# Antibody side chains at the surface of a DUF2283 protein

The target was a DUF2283 domain-containing protein from Planctomicrobium piriforme, possibly a single domain of it. Its site comprised strands and adjoining loops that mix hydrophobic and charged side chains.

Target sequence: MNFDRASGQMVANDIDGNEYILDWVETIRQDDHPGKLLKASSIVIFRDSMGRVIGVELIEPDVFALCESGRTIYFTSGDNPSAWM

Starting antibody Fv: VH: DVQLQESGPSLVKPSQTLSLTCSVTGDSITRGFWSWIRKFPGNRLEYMGFVNPKGETGYNPSLKSRISITRDTSKNQYYLDLNSVTTEDTATYYCANTQNGYWGQGTLVTVSA VL: DIVLTQSPATLSVTPGNSVSLSCRASQSVGNVLHWYQQKSHESPRLLIKYASILASGIPSRFSGSGSGTDFTLSINSVETEDFGMYFCQQDYNSISTFGGGTKLEIK

A model of the two together, with the target as the first chain:
């Protein structure tokens, strides 16, 4: 199924002006059955440009925190994943 | 439906370049990470490298001096070049997007004099 | 490199019985570990993604558990179609790695 999960690229900046370009994929169980599995679950996995998984926490629709550093980043362009987080 | 299909020669002579094409339908290769993976005789799998949405690449260090992954977004294809092959490069080669569990059928490439 | 060690190398089972397969990582991979089945002359088939999420089209007798370094694939009531090779894959780092595999065979 070509469109059974959401994905995109988010561009965000921190307060110091550093730019973060993060690829993300929503991971869900879907399309196995029309009524779907007994339960559906959804998480968003973020990756840097080298494909390394990084932790990102949603604070507000346009505001995220990098889990490792605690640094706050602000959505500026691209695909915002907040609807799935 | 997303489909990946490998194409290229099945026999390559030592010291030559192994060149393969992955043709992708049902999804754009500008989304996510697209990779080459090979399976040696004896069932050992090796991740070779990837191309990211911007066309940047990352390679397995064991192959770094010999491997090149490129793409043509207008054809929705990406490519493997592996230089200076030896018989130890004999394997089944897969193109894949492992984040989504997409795999090609695989193509056996034999390196032999 | 993150080394994935699968055990046992071979597991013999009578259909109808349940089994568990182990995958141990040399360092934490969080939950970014996938399980595949591969039968002779076929491409790997994704069974479990992100340690515990059942992939589309996979029967519910398959389940996965674990996080960090220790992961388990469980098959409840093995069926004859389940025999073959099973691989784990970490996709946490830039360059992914695979386990050496477990062969599930009829007892």
């Amino acid at each position: 199924m070509n469109f059974d999960r959401a994905s995109g690229q988010m561009v965000a900046n921190d307060i110091d002006g550093n730019e973060y370009i993060l690829d993300w994929v929503e991971t869900i169980r879907q399309d196995d059955h029309p009524g779907k599995l007994l339960k559906a679950s959804s998480i968003v996995i973020f990756r840097d440009s080298m494909g390394r998984v990084i932790g990102v926490e949603l604070i507000e629709p346009d505001v995220f925190a990098l889990c490792e550093s605690g640094r706050t980043i602000y959505f500026t362009s691209g695909d915002n994943p907040s609807a799935w987080m | 439906d997303v489909q990946l299909q490998e194409s290229g020669p099945s026999l390559v002579k030592p010291s030559q370049t192994l060149s393969l094409t992955c043709s992708v339908t049902g999804d754009s290769i500008t989304r996510g990470f697209w990779s080459w993976i090979r399976k040696f005789p004896g069932n050992r799998l090796e991740y070779m490298g990837f191309v990211n949405p911007k066309g940047e690449t990352g390679y397995n260090p064991s192959l770094k001096s010999r491997i090149s992954i490129t793409r043509d977004t207008s054809k929705n294809q990406y490519y493997l070049d592996l230089n200076s092959v030896t018989t130890e490069d004999t394997a089944t080669y897969y193109c894949a997007n492992t984040q989504n569990g997409y795999w090609g059928q695989g193509t056996l490439v034999t390196v032999s004099a | 490199d993150i080394v994935l060690t699968q055990s046992p190398a071979t597991l013999s089972v009578t259909p109808g019985n349940s089994v568990s397969l182990s995958c141990r990582a040399s360092q934490s991979v969080g939950n970014v570990l996938h399980w595949y089945q591969q039968k002779s002359h076929e491409s790997p088939r994704l069974l479990i993604k992100y340690a515990s999420i059942l992939a589309s089209g996979i029967p519910s007798r398959f389940s996965g558990s674990g996080s960090g370094t220790d992961f388990t694939l469980s098959i409840n009531s093995v069926e004859t179609e389940d025999f073959g090779m099973y691989f784990c894959q970490q996709d946490y780092n830039s360059i992914s790695t695979f386990g050496g595999g477990t062969k599930l065979e009829i007892k």

All structures and binding effects were computed, not measured. Antibody residues carry H: or L: for the heavy or light chain and are numbered sequentially along each; target residues have no prefix. Each mutant was compared with the parent sequence, the best design up to that point.

## 1. H:Gln99Trp

H:Gln99, in CDR-H3, lay against Arg47 on a target strand. With tryptophan there, the antibody was predicted to bind more weakly. No reliable pose emerged, but the bulky indole may have fitted poorly in these surroundings.

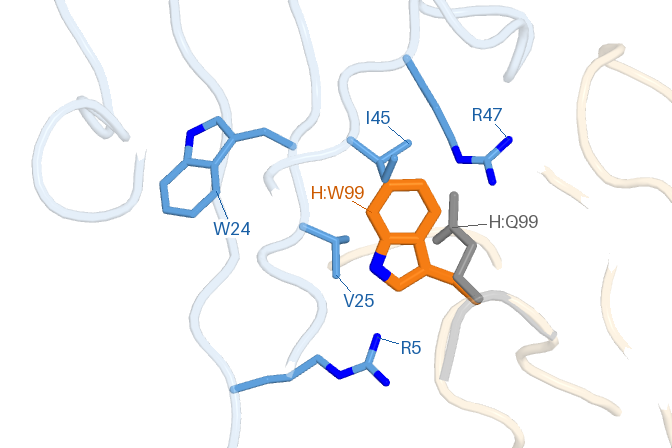
H:Gln99Trp overlaid on the parent pose, with the old side chain gray, the new one orange and target residues, including Val25 and Arg47, blue. Throughout, dashed lines are the polar contacts of just the one model drawn; some don't hold up in repeat predictions, and the text doesn't count them.

## 2. H:Phe33Trp + H:Phe50Leu + L:Tyr50Phe + L:Leu54Val

H:Phe33 in CDR-H1 contacted Asp23, Arg47, Ser49 and Gly51, while H:Phe50 in CDR-H2 met Met50. In CDR-L2, L:Tyr50 rested on Thr27 and Ile45, and L:Leu54 had no lasting contact.

The modelled interaction got much weaker, and the antibody could not be placed with confidence. Altering several contacting rings probably spoiled the fit, though no single swap could be blamed.

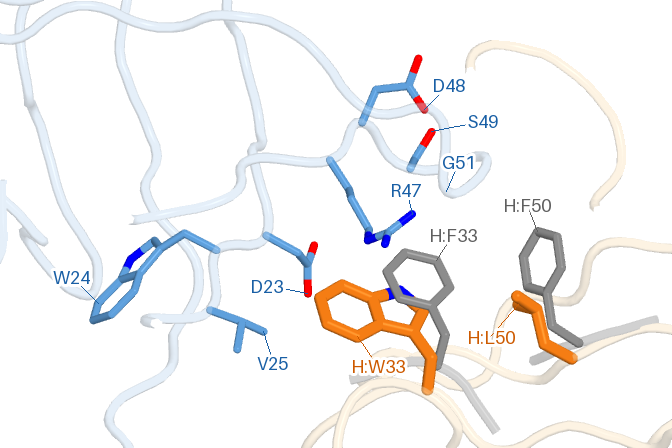
H:Phe33Trp + H:Phe50Leu overlaid on the parent pose near Asp23, Arg47, Ser49 and Gly51.

## 3. H:Asn52His + L:Ser52Tyr + L:Leu54Gln + L:Ser94Thr

H:Asn52 in CDR-H2 hydrogen-bonded to the Ser49 backbone, and L:Ser94 in CDR-L3 touched Met50 and bonded to its backbone. Neither CDR-L2 residue made steady contact.

This mutant was predicted to bind far more weakly. Its pose was uncertain, but larger side chains could have disturbed the backbone hydrogen bonds, which demand precise geometry.

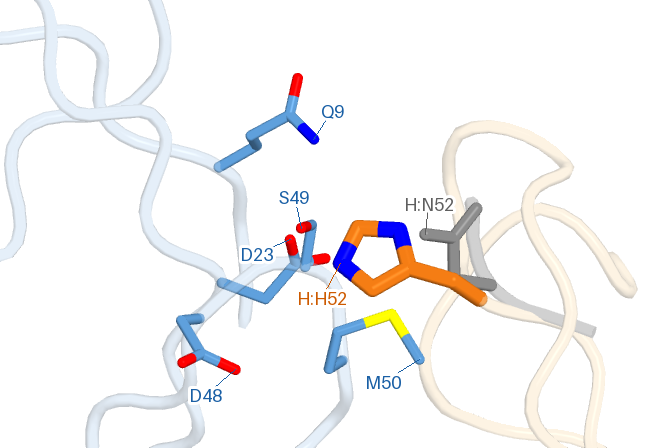
H:Asn52His overlaid on the parent pose beside Asp48, Ser49 and Met50.

## 4. H:Gly26Arg + H:Glu56Lys + L:Tyr50Gln + L:Ser52Gln

L:Tyr50 covered Thr27 and Ile45, and H:Glu56 in CDR-H2 grazed Ser49. H:Gly26 in CDR-H1 and L:Ser52 had no regular partners.

Predicted binding weakened sharply, leaving no dependable structure. Losing the tyrosine ring and adding positive charge were both possible causes.

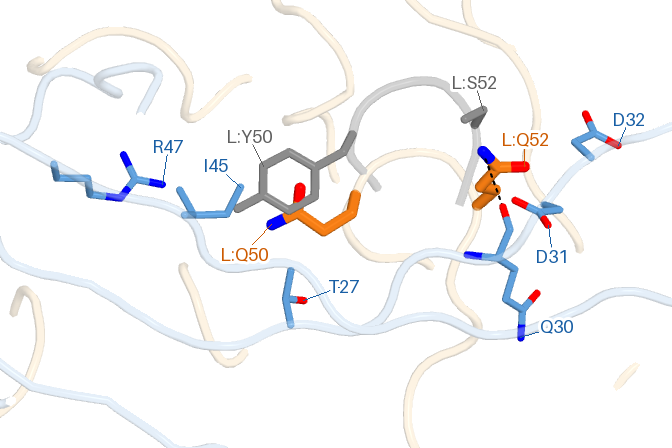
L:Tyr50Gln + L:Ser52Gln near Thr27, Gln30 and Ile45.

## 5. H:Pro53Tyr + L:Tyr50Phe + L:Leu54Val + L:Ser94Ala

H:Pro53 in CDR-H2 sat against Asp23, L:Tyr50 against Thr27 and Ile45, and L:Ser94 against Met50; L:Leu54 lacked a steady partner.

The modelled interaction became far weaker, with no settled pose. Alanine cannot make serine's side-chain hydrogen bond, and replacing proline may have loosened its loop, but these effects were not separated.

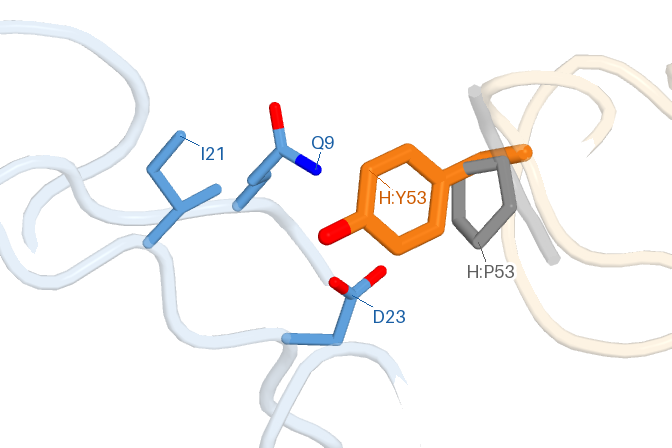
H:Pro53Tyr overlaid on the parent pose near Gln9, Ile21 and Asp23.

## 6. H:Phe33Thr + H:Lys54Gln + H:Glu56Thr + L:Ser56Lys

H:Phe33 spanned Asp23, Arg47, Ser49 and Gly51. In CDR-H2, H:Lys54 brushed Gln9 and Ile21, and H:Glu56 brushed Ser49. L:Ser56 in CDR-L2 made no stable contact.

The combination was predicted to bind much more weakly, and its placement was unclear. A plausible contributor was threonine's inability to cover the surface beneath the phenyl ring.

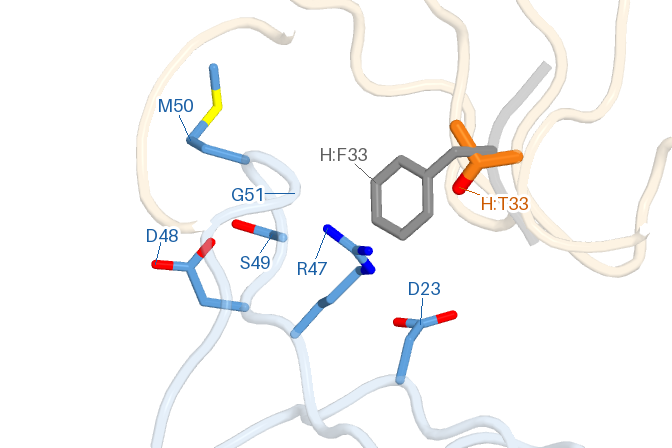
H:Phe33Thr overlaid on the parent pose among Asp23, Arg47, Ser49 and Gly51.

## 7. H:Arg31Lys + H:Pro53Tyr + H:Thr57Ile + L:Tyr50Val

H:Arg31 in CDR-H1 hydrogen-bonded to Ser7, H:Pro53 met Asp23, H:Thr57 in CDR-H2 skimmed Met50, and L:Tyr50 lay over Thr27 and Ile45.

A much weaker modelled interaction followed, without a trustworthy pose. Lysine preserves arginine's charge but not its bonding geometry, and the proline and tyrosine swaps may also have cost packing.

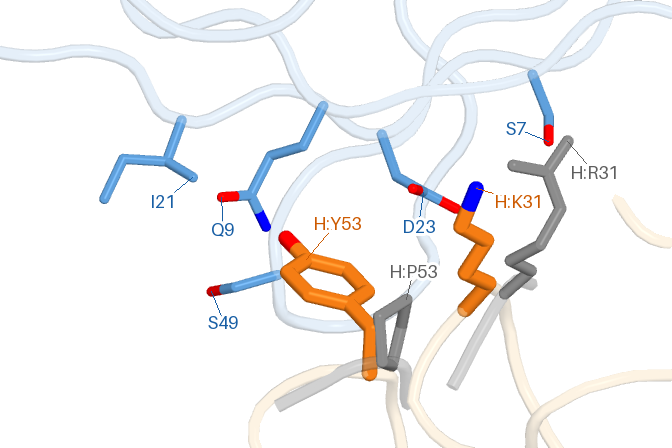
H:Pro53Tyr + H:Arg31Lys near Ser7, Ile21 and Asp23.

## 8. H:Glu56Ser

H:Glu56 made only glancing contact with Ser49. The serine mutant was predicted to bind more weakly and gave no reliable pose. So marginal a contact did not explain the loss.

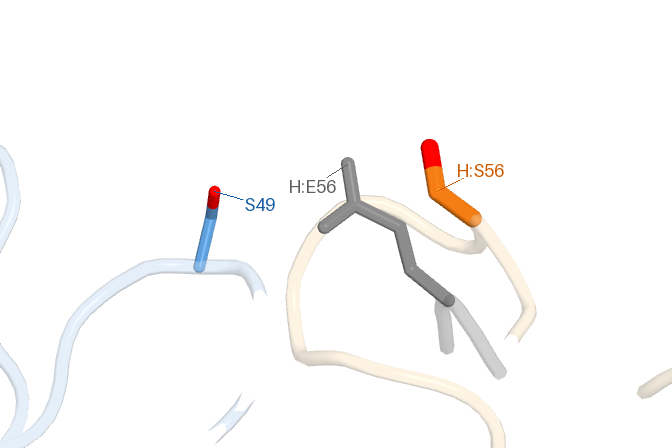
H:Glu56Ser beside Ser49.

## 9. L:Ser52Gly

L:Ser52 had no persistent contact with the target. Predicted binding was essentially unchanged, and the swap was not kept. Glycine found no partner either, suggesting that the serine contributed little in this pose.

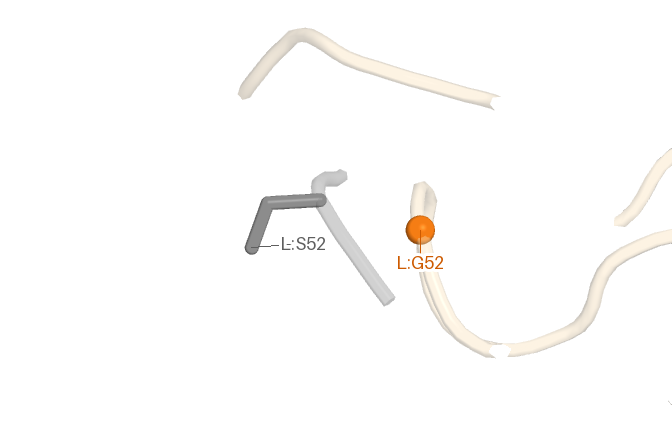
L:Ser52Gly, with no target residue near enough to draw.

## 10. H:Arg31Gln + H:Glu56Asn + H:Asn100Lys + L:Asn93Gln

H:Arg31 hydrogen-bonded to Ser7, and H:Asn100 in CDR-H3 to Arg5. H:Glu56 lightly touched Ser49, as L:Asn93 in CDR-L3 did Gly51 and Arg52.

The modelled interaction weakened greatly. No pose was secure, but lysine near Arg5 might have introduced repulsion, on top of any hydrogen bonds lost at Ser7.

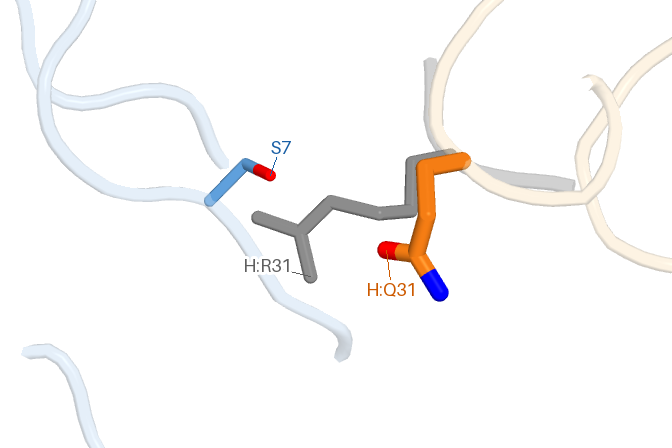
H:Arg31Gln beside Ser7.

## 11. H:Phe33Glu

The H:Phe33 ring lay across Asp23, Arg47, Ser49 and Gly51. With glutamate, the antibody was predicted to bind far more weakly and had no well-defined pose. Despite the nearby arginine, the position seemed to need a broad nonpolar face, and Asp23 may have repelled the acid.

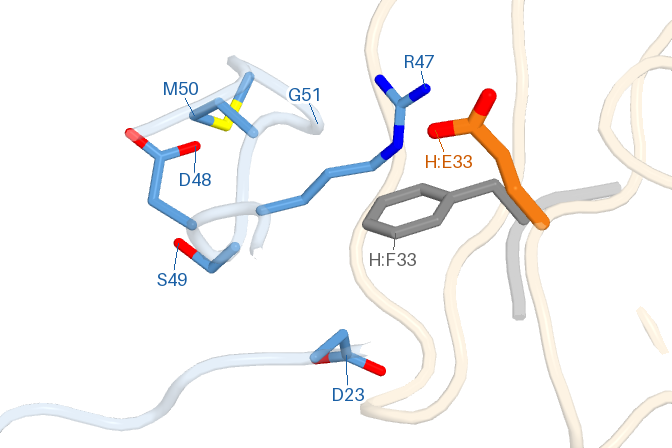
H:Phe33Glu overlaid on the parent pose near Asp23, Arg47, Ser49 and Gly51.

## 12. L:Asn93Asp

L:Asn93 only skimmed Gly51 and Arg52 in a target loop. The modelled interaction got stronger, and this mutant became the parent sequence.

L:Asp93 formed a salt bridge with Arg52, and elsewhere L:Ile53 gained contact with Ile43. Aspartate is nearly the same shape as asparagine, so it probably supplied a complementary charge without needing more room.

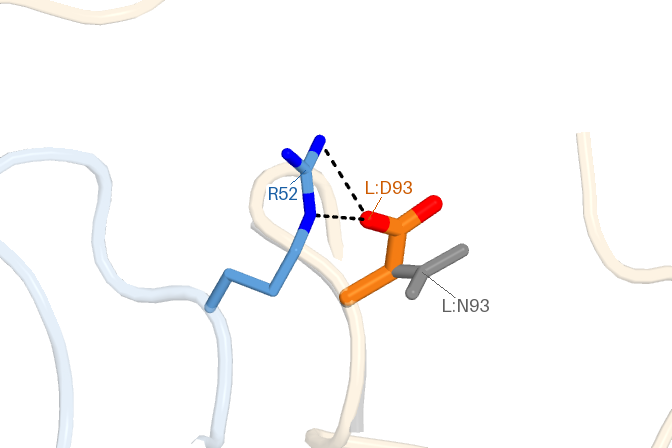
L:Asn93Asp beside Arg52.

## 13. H:Gln99Trp

In the parent sequence carrying L:Asp93, H:Gln99 rested on Arg47 and hydrogen-bonded through its backbone to Arg5. The mutant was predicted to bind much more weakly and was set aside.

Tryptophan contacted Val25 and Arg47, but the Arg5 bond disappeared and H:Phe33 lost contact with Arg47. The indole apparently disturbed more than it contributed in this setting.

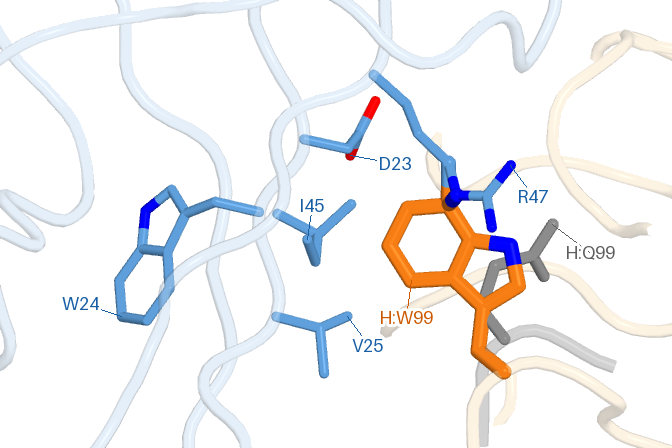
H:Gln99Trp near Val25, Ile45 and Arg47.

## 14. H:Gln99Trp + L:Val29Ile + L:Gly30Leu + L:Ala55Glu

H:Gln99 again began in contact with Arg5 and Arg47. L:Val29 and L:Gly30 in CDR-L1 and L:Ala55 in CDR-L2 had no steady target partners. This mutant was predicted to bind far more tightly and became the parent sequence, retaining L:Asp93.

The pose shifted. H:Trp99 lay against Arg47 and Gly51, L:Leu30 grazed Ile45 and Val53, and L:Ile29 and L:Glu55 made no lasting contact. L:Asn31 gained a hydrogen bond to Thr27, and L:Val32 reached Ile45. H:Phe33 exchanged Asp23 and Arg47 for Met50, while L:Ile53 left Ile43.

Tryptophan alone had weakened predicted binding in this same parent sequence, so at least one light-chain swap mattered. Perhaps a reshaped CDR-L1 favored a pose that accommodated the indole, but no individual swap could be credited.

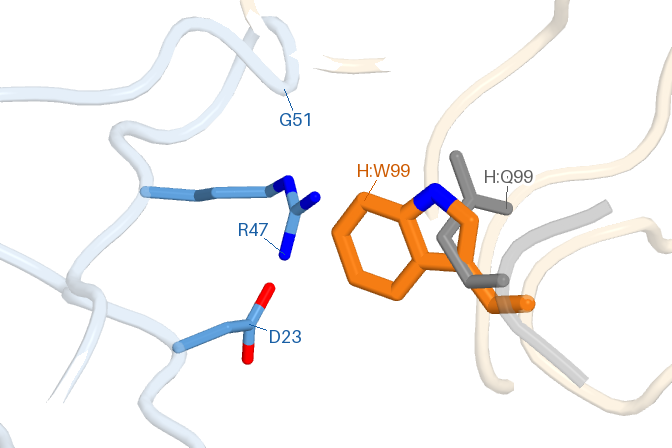
H:Gln99Trp near Asp23, Arg47 and Gly51, with the previous antibody overlaid on the new pose.

## 15. H:Asn52Glu

H:Asn52 still hydrogen-bonded to the Ser49 backbone. Glutamate made the modelled interaction much weaker, so the parent sequence stood. No dependable pose was available, but glutamate is longer and lacks asparagine's amide donor, so it probably could not keep that bond.

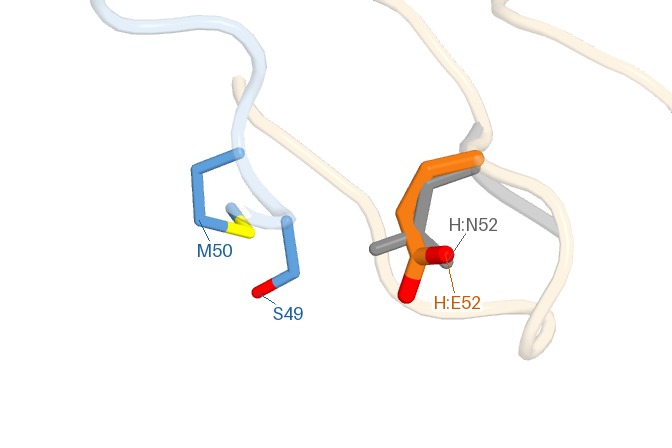
H:Asn52Glu overlaid on the parent pose beside Ser49 and Met50.

## The resulting design and the target's preferences

The best design was mutant 14, carrying H:Gln99Trp + L:Val29Ile + L:Gly30Leu + L:Ala55Glu + L:Asn93Asp. It was predicted to bind far more tightly than the start, with a confidently modelled interface.

Final sequence: VH: DVQLQESGPSLVKPSQTLSLTCSVTGDSITRGFWSWIRKFPGNRLEYMGFVNPKGETGYNPSLKSRISITRDTSKNQYYLDLNSVTTEDTATYYCANTWNGYWGQGTLVTVSA VL: DIVLTQSPATLSVTPGNSVSLSCRASQSILNVLHWYQQKSHESPRLLIKYASILESGIPSRFSGSGSGTDFTLSINSVETEDFGMYFCQQDYDSISTFGGGTKLEIK

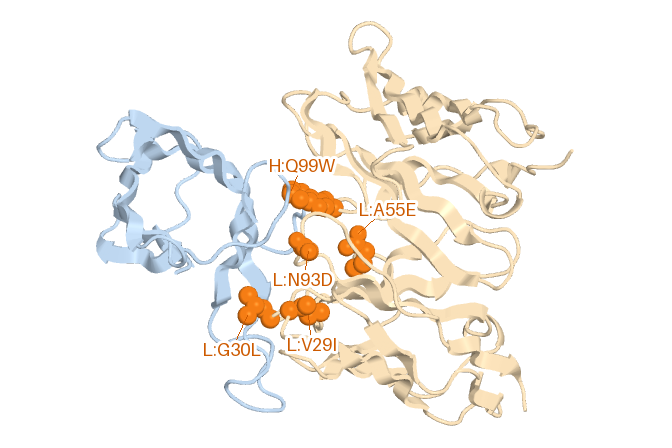
The whole final complex, with the target pale blue, the antibody pale orange and side chains differing from the start as orange spheres.

The predictions favored acids facing the target's arginines: L:Asp91 at Arg47 and L:Asp93 at Arg52. They also favored aromatic cover for the loop from Ser49 to Val53, supplied by H:Phe33, H:Phe50 and L:Tyr92, with the small polar H:Asn52 and L:Ser94 bonding to its backbone.

On the strands, the favored design set L:Val32 and L:Tyr50 against Ile45, with the tyrosine also hydrogen-bonding to Arg47, and L:Ile53 against Thr27 and Ile28. Polar L:Asn31, L:Ser52 and framework L:Ser67 bonded to Thr27, Gln30 and Asp31, respectively, so the earlier tolerance of glycine at L:52 may not carry over.

The predictions argued against glutamate at H:33 or H:52, serine at H:56, and replacing several established contact residues at once. Tryptophan at H:99 was disfavored alone and favored only alongside the accompanying light-chain swaps.